User: The target is the tryptophan synthase alpha chain from the Parcubacteria group: MTDSNKAKRAAVRDSGRVSQRGGARGSAPAAAGDSDAQNPYRANEPLFMAHMIAGYPTISDAEKVAEGLGKGGADIIELQIPFSDPMADGPTIAVACEDALKAGATVASSLTLLSKVSRLGKPVAVMSYLNPVFRKGIPNFVKTIRDAGASALIVPDCPFDSEEGRALLDACKENDIFFVPVVSPGVPKERLEQLAKDSRGFVYCTSRQGITGANSKFAQDLFDFVAELKSIFKLPIAVGFGVRSRDDVATLSKHADIVIAGSVFVNAVKTGGASSIEKTVRELLG

The starting design is a 93-residue minibinder: MSLREQLESIYAELSSEVWRVRQIYIELQLMYYRLGDDMPEDDKKLAEKARIDVKRGLRILLNIEQLLEHPNDELSRKVIKQAKEEVEILKGI

In silico complex, binder last:
């Protein structure tokens, strides 16, 4: 994947607006300055975050998947550590996690893969459920992923205001990892304002999308919520779920700062193997 | 009601029950992280049942998604029945 595809994508998304590339490439940190200059998740154009499961479909194929995501044009990689009880994931991702574990994936092999993925030159956000983090020890886990090259941590089953959430926030601050809040429609504004005080990096906005694509009637309530989040957090807002096509990416890019796709890559691996991923990303980004 | 409409309807209902039981399981897991072996046995049993039943529900939801993409009438009738049974099991939690 060449930089020309990113420029073409940005021009299409912005209807002819052209901005300098910046932000989320995962190269050397920007020179010292304000938080925007040091935040790889912030850019002048919408970013594409590609989700993958460490060890899916196998440990060796997962490395090929990551390479394909980068070559295909992903701006950010979200690397999920597979867990037996993926209680915040939809059915496609949940079953793929089970398949990765059956294929022998472990926390240790996932952290080894993280080191390799980090060398692709893209920012890497680690996603894990609380259990693997807690079992390894919160400070130790956060230091380990930082040393392996991660820049953000997402723990969707850990509330920020819990004892564990506070420990994660503290450990992430100490290790220069963004502890990313996960929010959904319906969270009271007062709670969002409290979360915003301690939030850095970006905000992960969940969607309750069902079987239909991003253009369902429920999508407008989500976009209204994203606008509210931008106002409250003043951080990039990432939105995913249900992304299956270039049109989905284009639609979500009009409202979100980061578009996340995951299940489409799981499905592509099932039909075309790890080698199909680069093409799948190119088709989504066009 | 067409088979597609039945699949969409039961998908929504099963998804709602799976989500509700997931919240119960998350709360029980947080209790376990704090209490360990001191967690009440009834709560440990409930957590294990919730874990098993949610995993089965997620597999059924995936099967429904696949049938909505690649229709098959015979399999759809079977999966609708399985989904209805699963909804009743989850309601018991």
């Amino acid at each position: 994947m060449t930089d020309s595809n990113k420029a073409k994508r940005a021009a299409v998304r912005d209807s002819g607006r052209v901005s300098q590339r910046g932000g989320a490439r995962g190269s050397a940190p920007a020179a010292a300055g304000d938080s925007d200059a040091q935040n790889p998740y912030r850019a002048n154009e919408p970013l594409f975050m590609a989700h993958m499961i460490a060890g899916y479909p196998t440990i060796s194929d997962a490395e090929k998947v990551a390479e394909g995501l980068g070559k295909g044009g992903a701006d950010i990689i979200e690397l999920q550590i597979p867990f037996s009880d993926p209680m915040a994931d939809g059915p496609t991702i949940a079953v793929a996690c089970e398949d990765a574990l059956k294929a022998g994936a472990t926390v240790a092999s996932s952290l080894t893969l993280l080191s390799k993925v980090s060398r692709l030159g893209k920012p890497v956000a680690v996603m894990s459920y609380l259990n693997p983090v807690f079992r390894k020890g919160i400070p130790n886990f956060v230091k380990t992923i930082r040393d392996a090259g991660a820049s953000a941590l997402i723990v969707p089953d850990c509330p920020f205001d819990s004892e564990e959430g506070r420990a994660l926030l503290d450990a992430c601050k100490e290790n220069d990892i963004f502890f990313v809040p996960v929010v959904s429609p319906g969270v009271p504004k007062e709670r969002l304002e409290q979360l915003a005080k301690d939030s850095r990096g970006f905000v992960y906005c969940t969607s309750r999308q069902g079987i239909t694509g991003a253009n369902s009637k429920f999508a407008q309530d989500l976009f209204d919520f994203v606008a509210e989040l931008k106002s409250i957090f003043k951080l990039p807002i990432a939105v995913g779920f249900g992304v299956r096509s270039r049109d989905d990416v284009a639609t979500l890019s009009k409202h979100a700062d980061i578009v996340i796709a995951g299940s489409v890559f799981v499905n592509a691996v099932k039909t075309g193997g790890a080698s199909s991923i680069e093409k799948t990303v190119r088709e989504l980004l066009g | 009601m067409s088979l597609r409409e039945q699949l969409e309807s039961i998908y929504a209902e099963l998804s709602s029950e799976v989500w509700r039981v997931r919240q119960i399981y998350i709360e029980l897991q947080l209790m376990y992280y704090r209490l360990g072996d001191d967690m009440p046995e009834d709560d440990k049993k409930l957590a294990e049942k919730a874990r098993i039943d949610v995993k089965r529900g997620l597999r059924i939801l995936l099967n429904i998604e696949q049938l909505l993409e690649h229709p098959n009438d015979e399999l759809s009738r079977k999966v609708i029945k399985q989904a209805k049974e699963e909804v009743e099991i989850l309601k018991g939690i």

Where do they meet?

Reply: The binder's first two helices lie against a target loop running from Phe83 to Gly90 and the helix after it, which carries Pro91, Val95 and Glu98. Binder helix 1 also reaches the target's Leu130, Asn131 and Phe134. All structures and outcomes here are computed predictions, plausible but unconfirmed by measurement. Each candidate is compared with the incumbent, the best design so far.

User: In binder helix 2, Arg51 forms a salt bridge with target Asp85, Val54 rests on Met87, and Lys55 grazes Ser84 and Asp85. Summarise the binding consequence of combining R51K, V54N and K55R.

Reply: Reduced binding is predicted, so the starting design stays. The candidate cannot be placed reliably on the target, leaving no new contacts to read. Shortening the salt-bridge partner or putting a polar amide beside target Met87 could hurt, but no single substitution can be blamed.

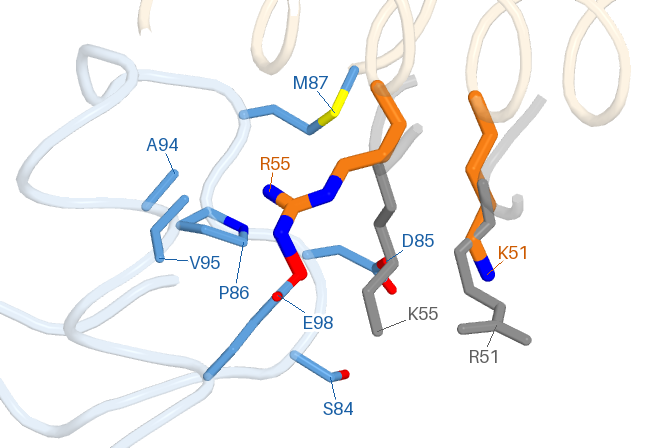
R51K and K55R near target Ser84 to Met87, Val95 and Glu98, with old side chains gray, new ones orange and target residues blue. These views use one predicted model apiece and draw its polar contacts as dashes; the text follows the consensus of the predictions, so the two can differ.

User: Binder Leu68, in helix 2, has no lasting contact with the target. Tell me what L68M does to affinity.

Reply: It leaves predicted affinity about unchanged and is not kept. Methionine finds no steady partner either, which suggests that this position contributes little to the interface.

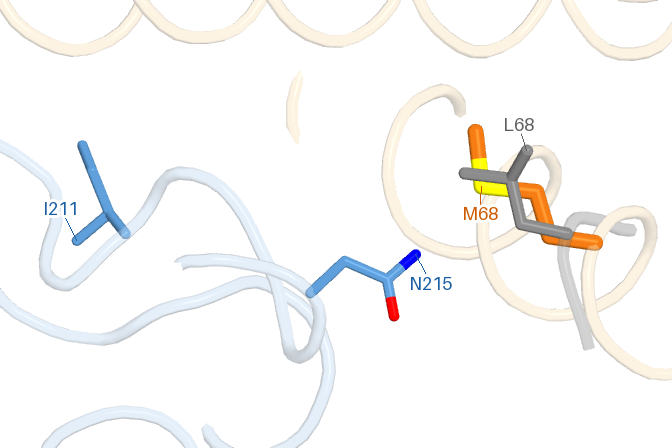
L68M, shown with target Ile211 and Asn215.

User: Next door, binder Glu69 makes a salt bridge with target Arg244. Would E69D make the design bind any differently?

Reply: No, essentially no differently in the model, and Glu69 stays. Aspartate is shorter but has the same charge and still pairs with Arg244.

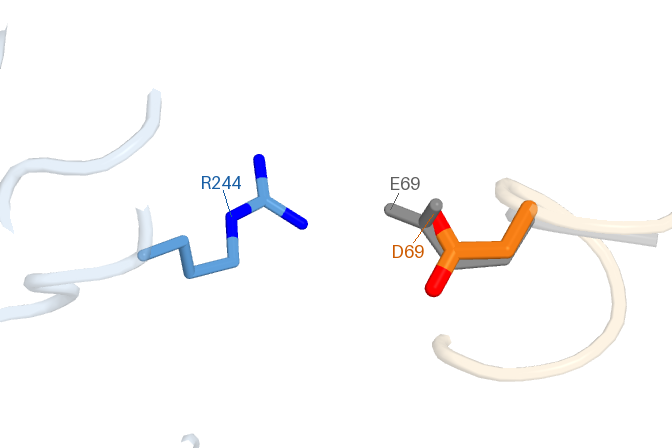
E69D, shown with target Arg244.

User: Binder Lys55 only brushes target Ser84 and Asp85. What is your best estimate of whether K55N strengthens, weakens or preserves binding?

Reply: It weakens binding, by this estimate, so Lys55 stays. No dependable bound arrangement emerges. The lysine's faint contacts don't explain that, though its positive charge may suit the neighbourhood of the acidic Asp85.

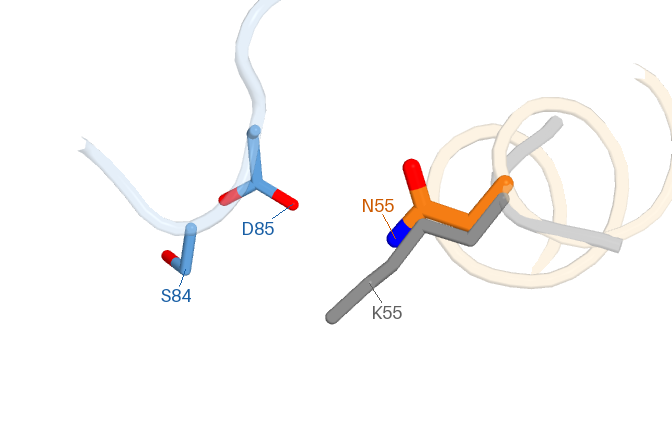
K55N, shown with target Ser84 and Asp85.

User: Back to binder Glu69 and its pairing with target Arg244. Is E69Q likely to harm binding?

Reply: No, it is predicted to be neutral, and the incumbent stands. The uncharged glutamine loses the salt bridge, while binder Lys55 gains a hydrogen bond to the backbone of target Ser84. The bridge appears dispensable, as charge pairs exposed to water often are.

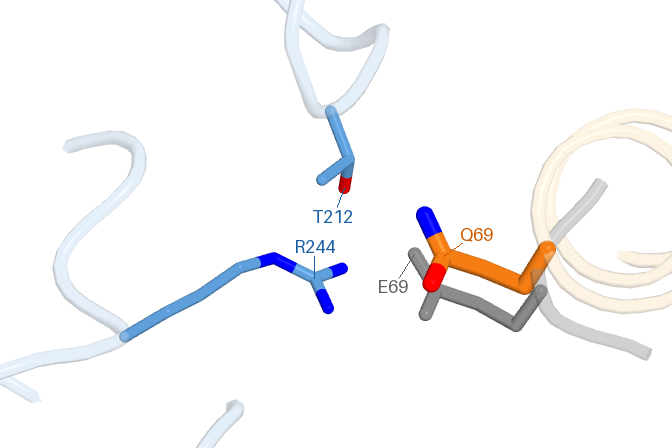
E69Q, shown with target Thr212 and Arg244.

User: Binder Arg22, in helix 1, lies against target Met87 and hydrogen bonds to the backbone of Pro86, Met87 and Asp89. Sum up what R22Q means for binding.

Reply: Greatly enhanced binding is predicted, and this candidate becomes the incumbent. Gln22 still lies against Met87 and keeps the backbone bonds to Pro86 and Asp89. The binder shifts, bringing its Tyr11 onto target Gly210 and its Leu58 onto target Gly90, and its Arg59 is no longer close to the like-charged target Lys102. A shorter, neutral amide probably satisfies the loop's backbone while letting both helices settle better.

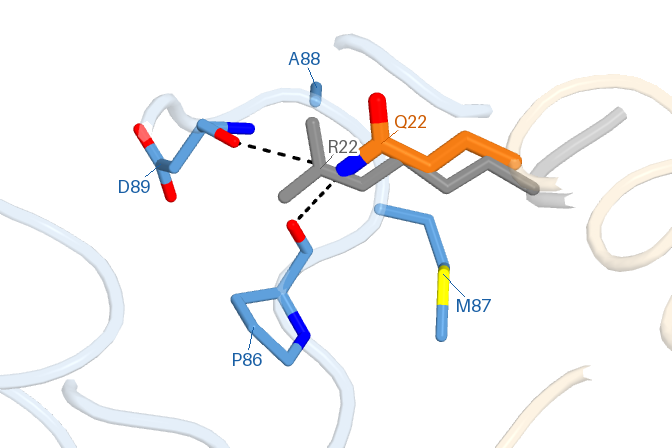
R22Q, shown with target Pro86, Met87, Ala88 and Asp89.

User: A turn along helix 1, binder Tyr25 covers target Asp85 and Met87 and hydrogen bonds to Asp85. What does Y25R do to affinity?

Reply: It lowers predicted affinity and is dropped. Arg25 forms a salt bridge with Asp85 and still touches Met87, but the binder moves. Its Gln22 loses the bond to target Asp89, and its Arg51 and Val54 lose their packing against Asp85 and Met87 respectively. The new charge pair seems not to repay the disturbance around it.

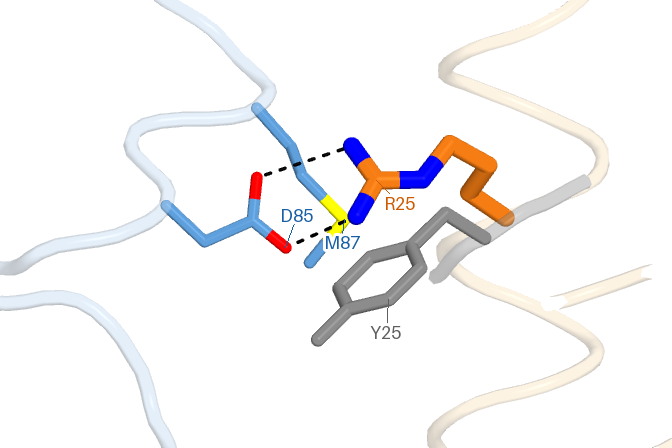
Y25R, shown with target Asp85 and Met87.

User: In binder helix 1, Ser16 skims target Arg208 and Trp19 leans on it, while Glu86 in helix 3 has no steady target partner. Would S16L, W19Y and E86Q together change binding?

Reply: No, the computed binding is much the same, and none is carried forward. Tyr19 still leans on Arg208, while Leu16 and Gln86 make no lasting contact. The binder shifts, its Arg34 losing a salt bridge to target Glu164 and its Arg59 nearing target Lys102, with no evident net cost.

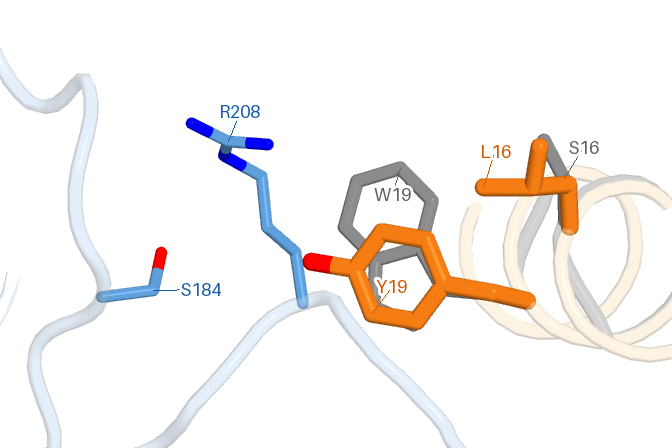
W19Y and S16L, shown with target Ser184 and Arg208.

User: Binder Arg34, in helix 1, pairs with target Glu164. In helix 2, Arg59 lies over target Val95 and pairs with Glu98, and Leu61 sits on target Pro91. Are R34L, R59M and L61Q together likely to be harmful?

Reply: Yes, they are expected to harm binding, so the incumbent stays. Both salt bridges go, with Leu34 hardly reaching Glu164 and Met59 hardly reaching Val95. Gln61 remains on Pro91, but the binder moves and its Tyr33 loses packing and a hydrogen bond at target Asn131. Leaving the target's acids without these partners is a plausible cause, though the substitutions' effects cannot be separated.

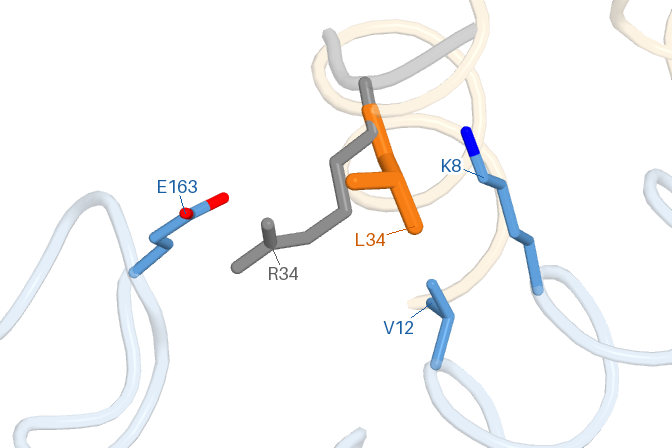
R34L, with the old binder laid onto the new pose, shown with target Lys8, Val12 and Glu163.

User: Take binder Arg59 alone, with its contacts to target Val95 and Glu98. Do you estimate that N at this position, R59N, strengthens, weakens or preserves binding?

Reply: It weakens binding greatly, by this estimate, and is discarded. Asn59 only grazes Val95 and no longer engages Glu98, and binder Tyr11 leaves target Gly210 as the pose changes. Asparagine is probably too short to cover the valine and reach the glutamate.

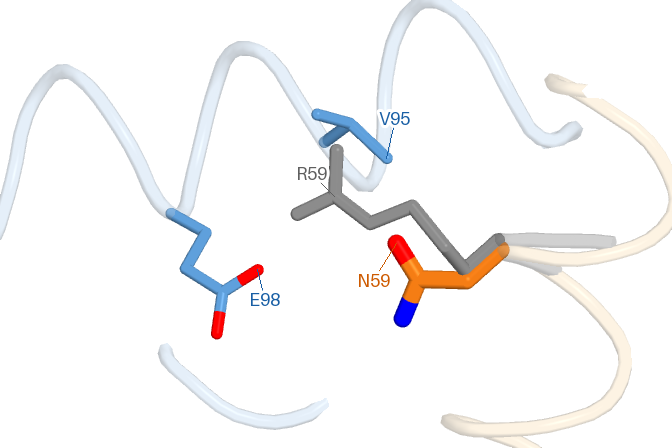
R59N, shown with target Val95 and Glu98.

User: Binder Glu8, in helix 1, brushes target Ile211 and Thr212. In helix 2, Val54 rests on target Met87, and Glu65 hydrogen bonds to target Thr92 and touches Ile211. Is the combination of E8N, V54F and E65K likely to hurt?

Reply: No, the prediction is neutral, and the incumbent is retained. Phe54 spreads over target Pro86 as well as Met87, Asn8 has no steady partner, and Lys65 gives up the glutamate's contacts and sits near the like-charged target Arg244. The binder shifts, taking its Tyr11 off target Gly210. Gains and losses may cancel, or each may be small.

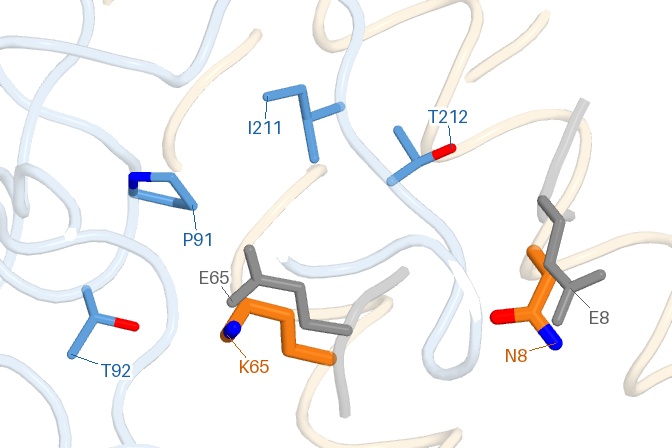
E65K and E8N, shown with target Pro91, Thr92, Ile211 and Thr212.

User: Binder Tyr33, in helix 1, lies against target Leu130, Asn131 and Phe134, hydrogen bonding to the backbone and side chain of Asn131. Summarise the effect of Y33I on binding.

Reply: Enhanced binding is predicted, so Y33I joins R22Q in the incumbent. Ile33 keeps to Leu130 and Phe134 without the hydrogen bonds, and binder Tyr11 leaves target Gly210 as the pose adjusts. This largely nonpolar patch seems to prefer a compact hydrophobic side chain. Hydrogen bonds can add little when they merely replace bonds to water.

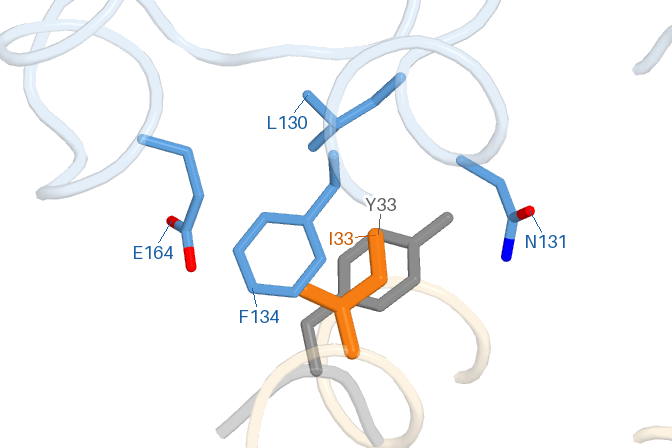
Y33I, shown with target Leu130, Asn131, Phe134 and Glu164.

User: Binder Trp19 rests against target Arg208. Tell me what W19Y alone does to affinity.

Reply: It leaves modelled affinity essentially unchanged, so the incumbent stands. Tyr19 makes the same contact, and either aromatic ring presumably offers the arginine an adequate flat face.

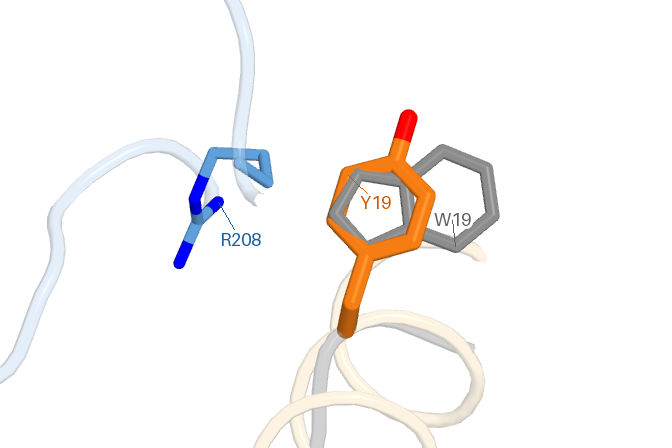
W19Y, shown with target Arg208.

User: Binder Gln22 touches target Met87 and bonds to the backbone of Asp89. Binder Ile26, also in helix 1, sits against Met87 and Asp157, and binder Arg51 pairs with Asp85. Would Q22F, I26H and R51K together bind any differently from the incumbent?

Reply: Yes, far more weakly by prediction, and all are dropped. The model finds no trustworthy placement, so any reason is an inference. Phenylalanine's side chain cannot hydrogen bond to the loop, and histidine brings polarity beside Met87. R51K also features in the earlier combination that could not be placed, but neither candidate isolates it.

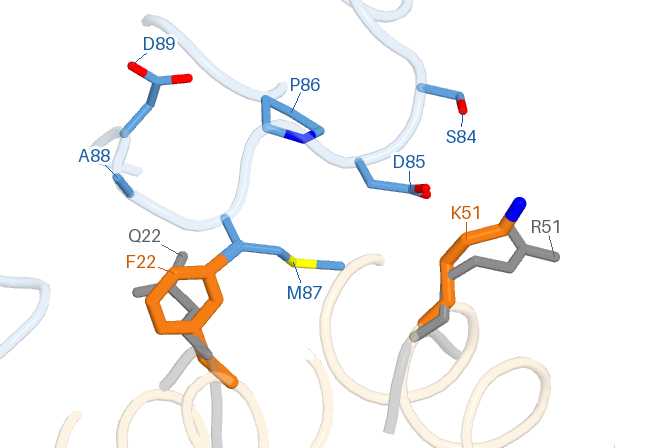
Q22F and R51K, shown with the target loop from Ser84 to Asp89.

User: Binder Trp19 leans on target Arg208, and binder Tyr25 covers Asp85 and Met87, with a hydrogen bond to Asp85. Binder Arg59 lies over Val95 and pairs with Glu98, close to target Lys102. What is your best estimate for W19Y, Y25M and R59H together?

Reply: They strengthen binding greatly, by this estimate, and all enter the incumbent. Tyr19 stays on Arg208, and Met25 fits against Asp85 and Met87 without the hydrogen bond. His59 touches Val95 and Glu98 and hydrogen bonds to Glu98, with no charge conflict at Lys102. Binder Gln29 also gains contact with target Met87, and binder Lys55 with target Pro86.

Since W19Y alone is neutral, the gain probably comes from Y25M, R59H or the combination. Flexible methionine may mould to the loop, while a mostly uncharged histidine may serve both of arginine's partners without the repulsion.

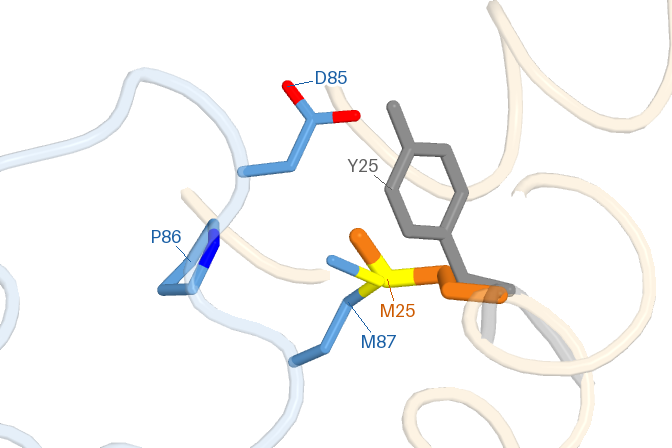
Y25M, with the old binder laid onto the new pose, shown with target Asp85, Pro86 and Met87.

User: Which design is best overall?

Reply: The one carrying W19Y, R22Q, Y25M, Y33I and R59H: MSLREQLESIYAELSSEVYRVQQIMIELQLMYIRLGDDMPEDDKKLAEKARIDVKRGLHILLNIEQLLEHPNDELSRKVIKQAKEEVEILKGI

It is predicted to bind far better than the start, with a confidently modelled interface.

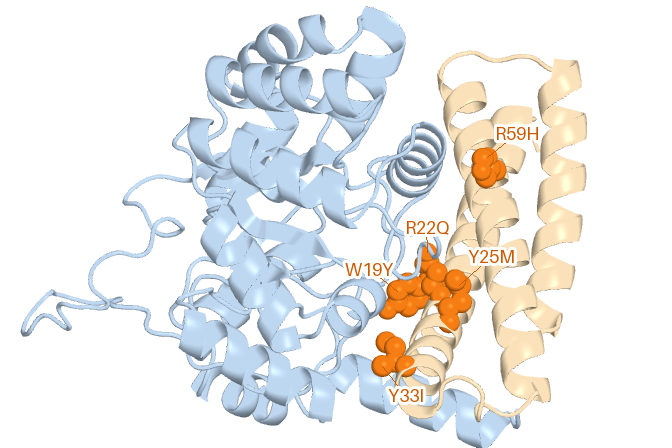
The whole final complex, with the target pale blue, the binder pale orange and side chains that differ from the start as orange spheres.

User: What does this target want from a binder?

Reply: The predictions favor a close fit around the target's Asp85 to Asp89 loop. That means glutamine at binder position 22 to bond with the backbone, and uncharged packing against Met87 from binder Met25, Ile26 and Gln29. Binder Arg51 and Lys55 flank the loop and appear worth keeping, with direct evidence only for Lys55.

They also favor a compact hydrophobic residue at binder position 33 for target Leu130 and Phe134, and a side chain at 59 that both covers target Val95 and offers Glu98 a polar partner, as histidine and arginine do. Binder leucines 58, 61 and 62 cover the stretch from target Gly90 to Val95. Either tryptophan or tyrosine serves at binder position 19, while 68 and 69 tolerate the conservative substitutions tried.

The predictions disfavor arginine at binder positions 22 and 25, and asparagine at 55 and 59. Here an added salt bridge or hydrogen bond seems to matter less than how well the side chain lets its neighbours sit.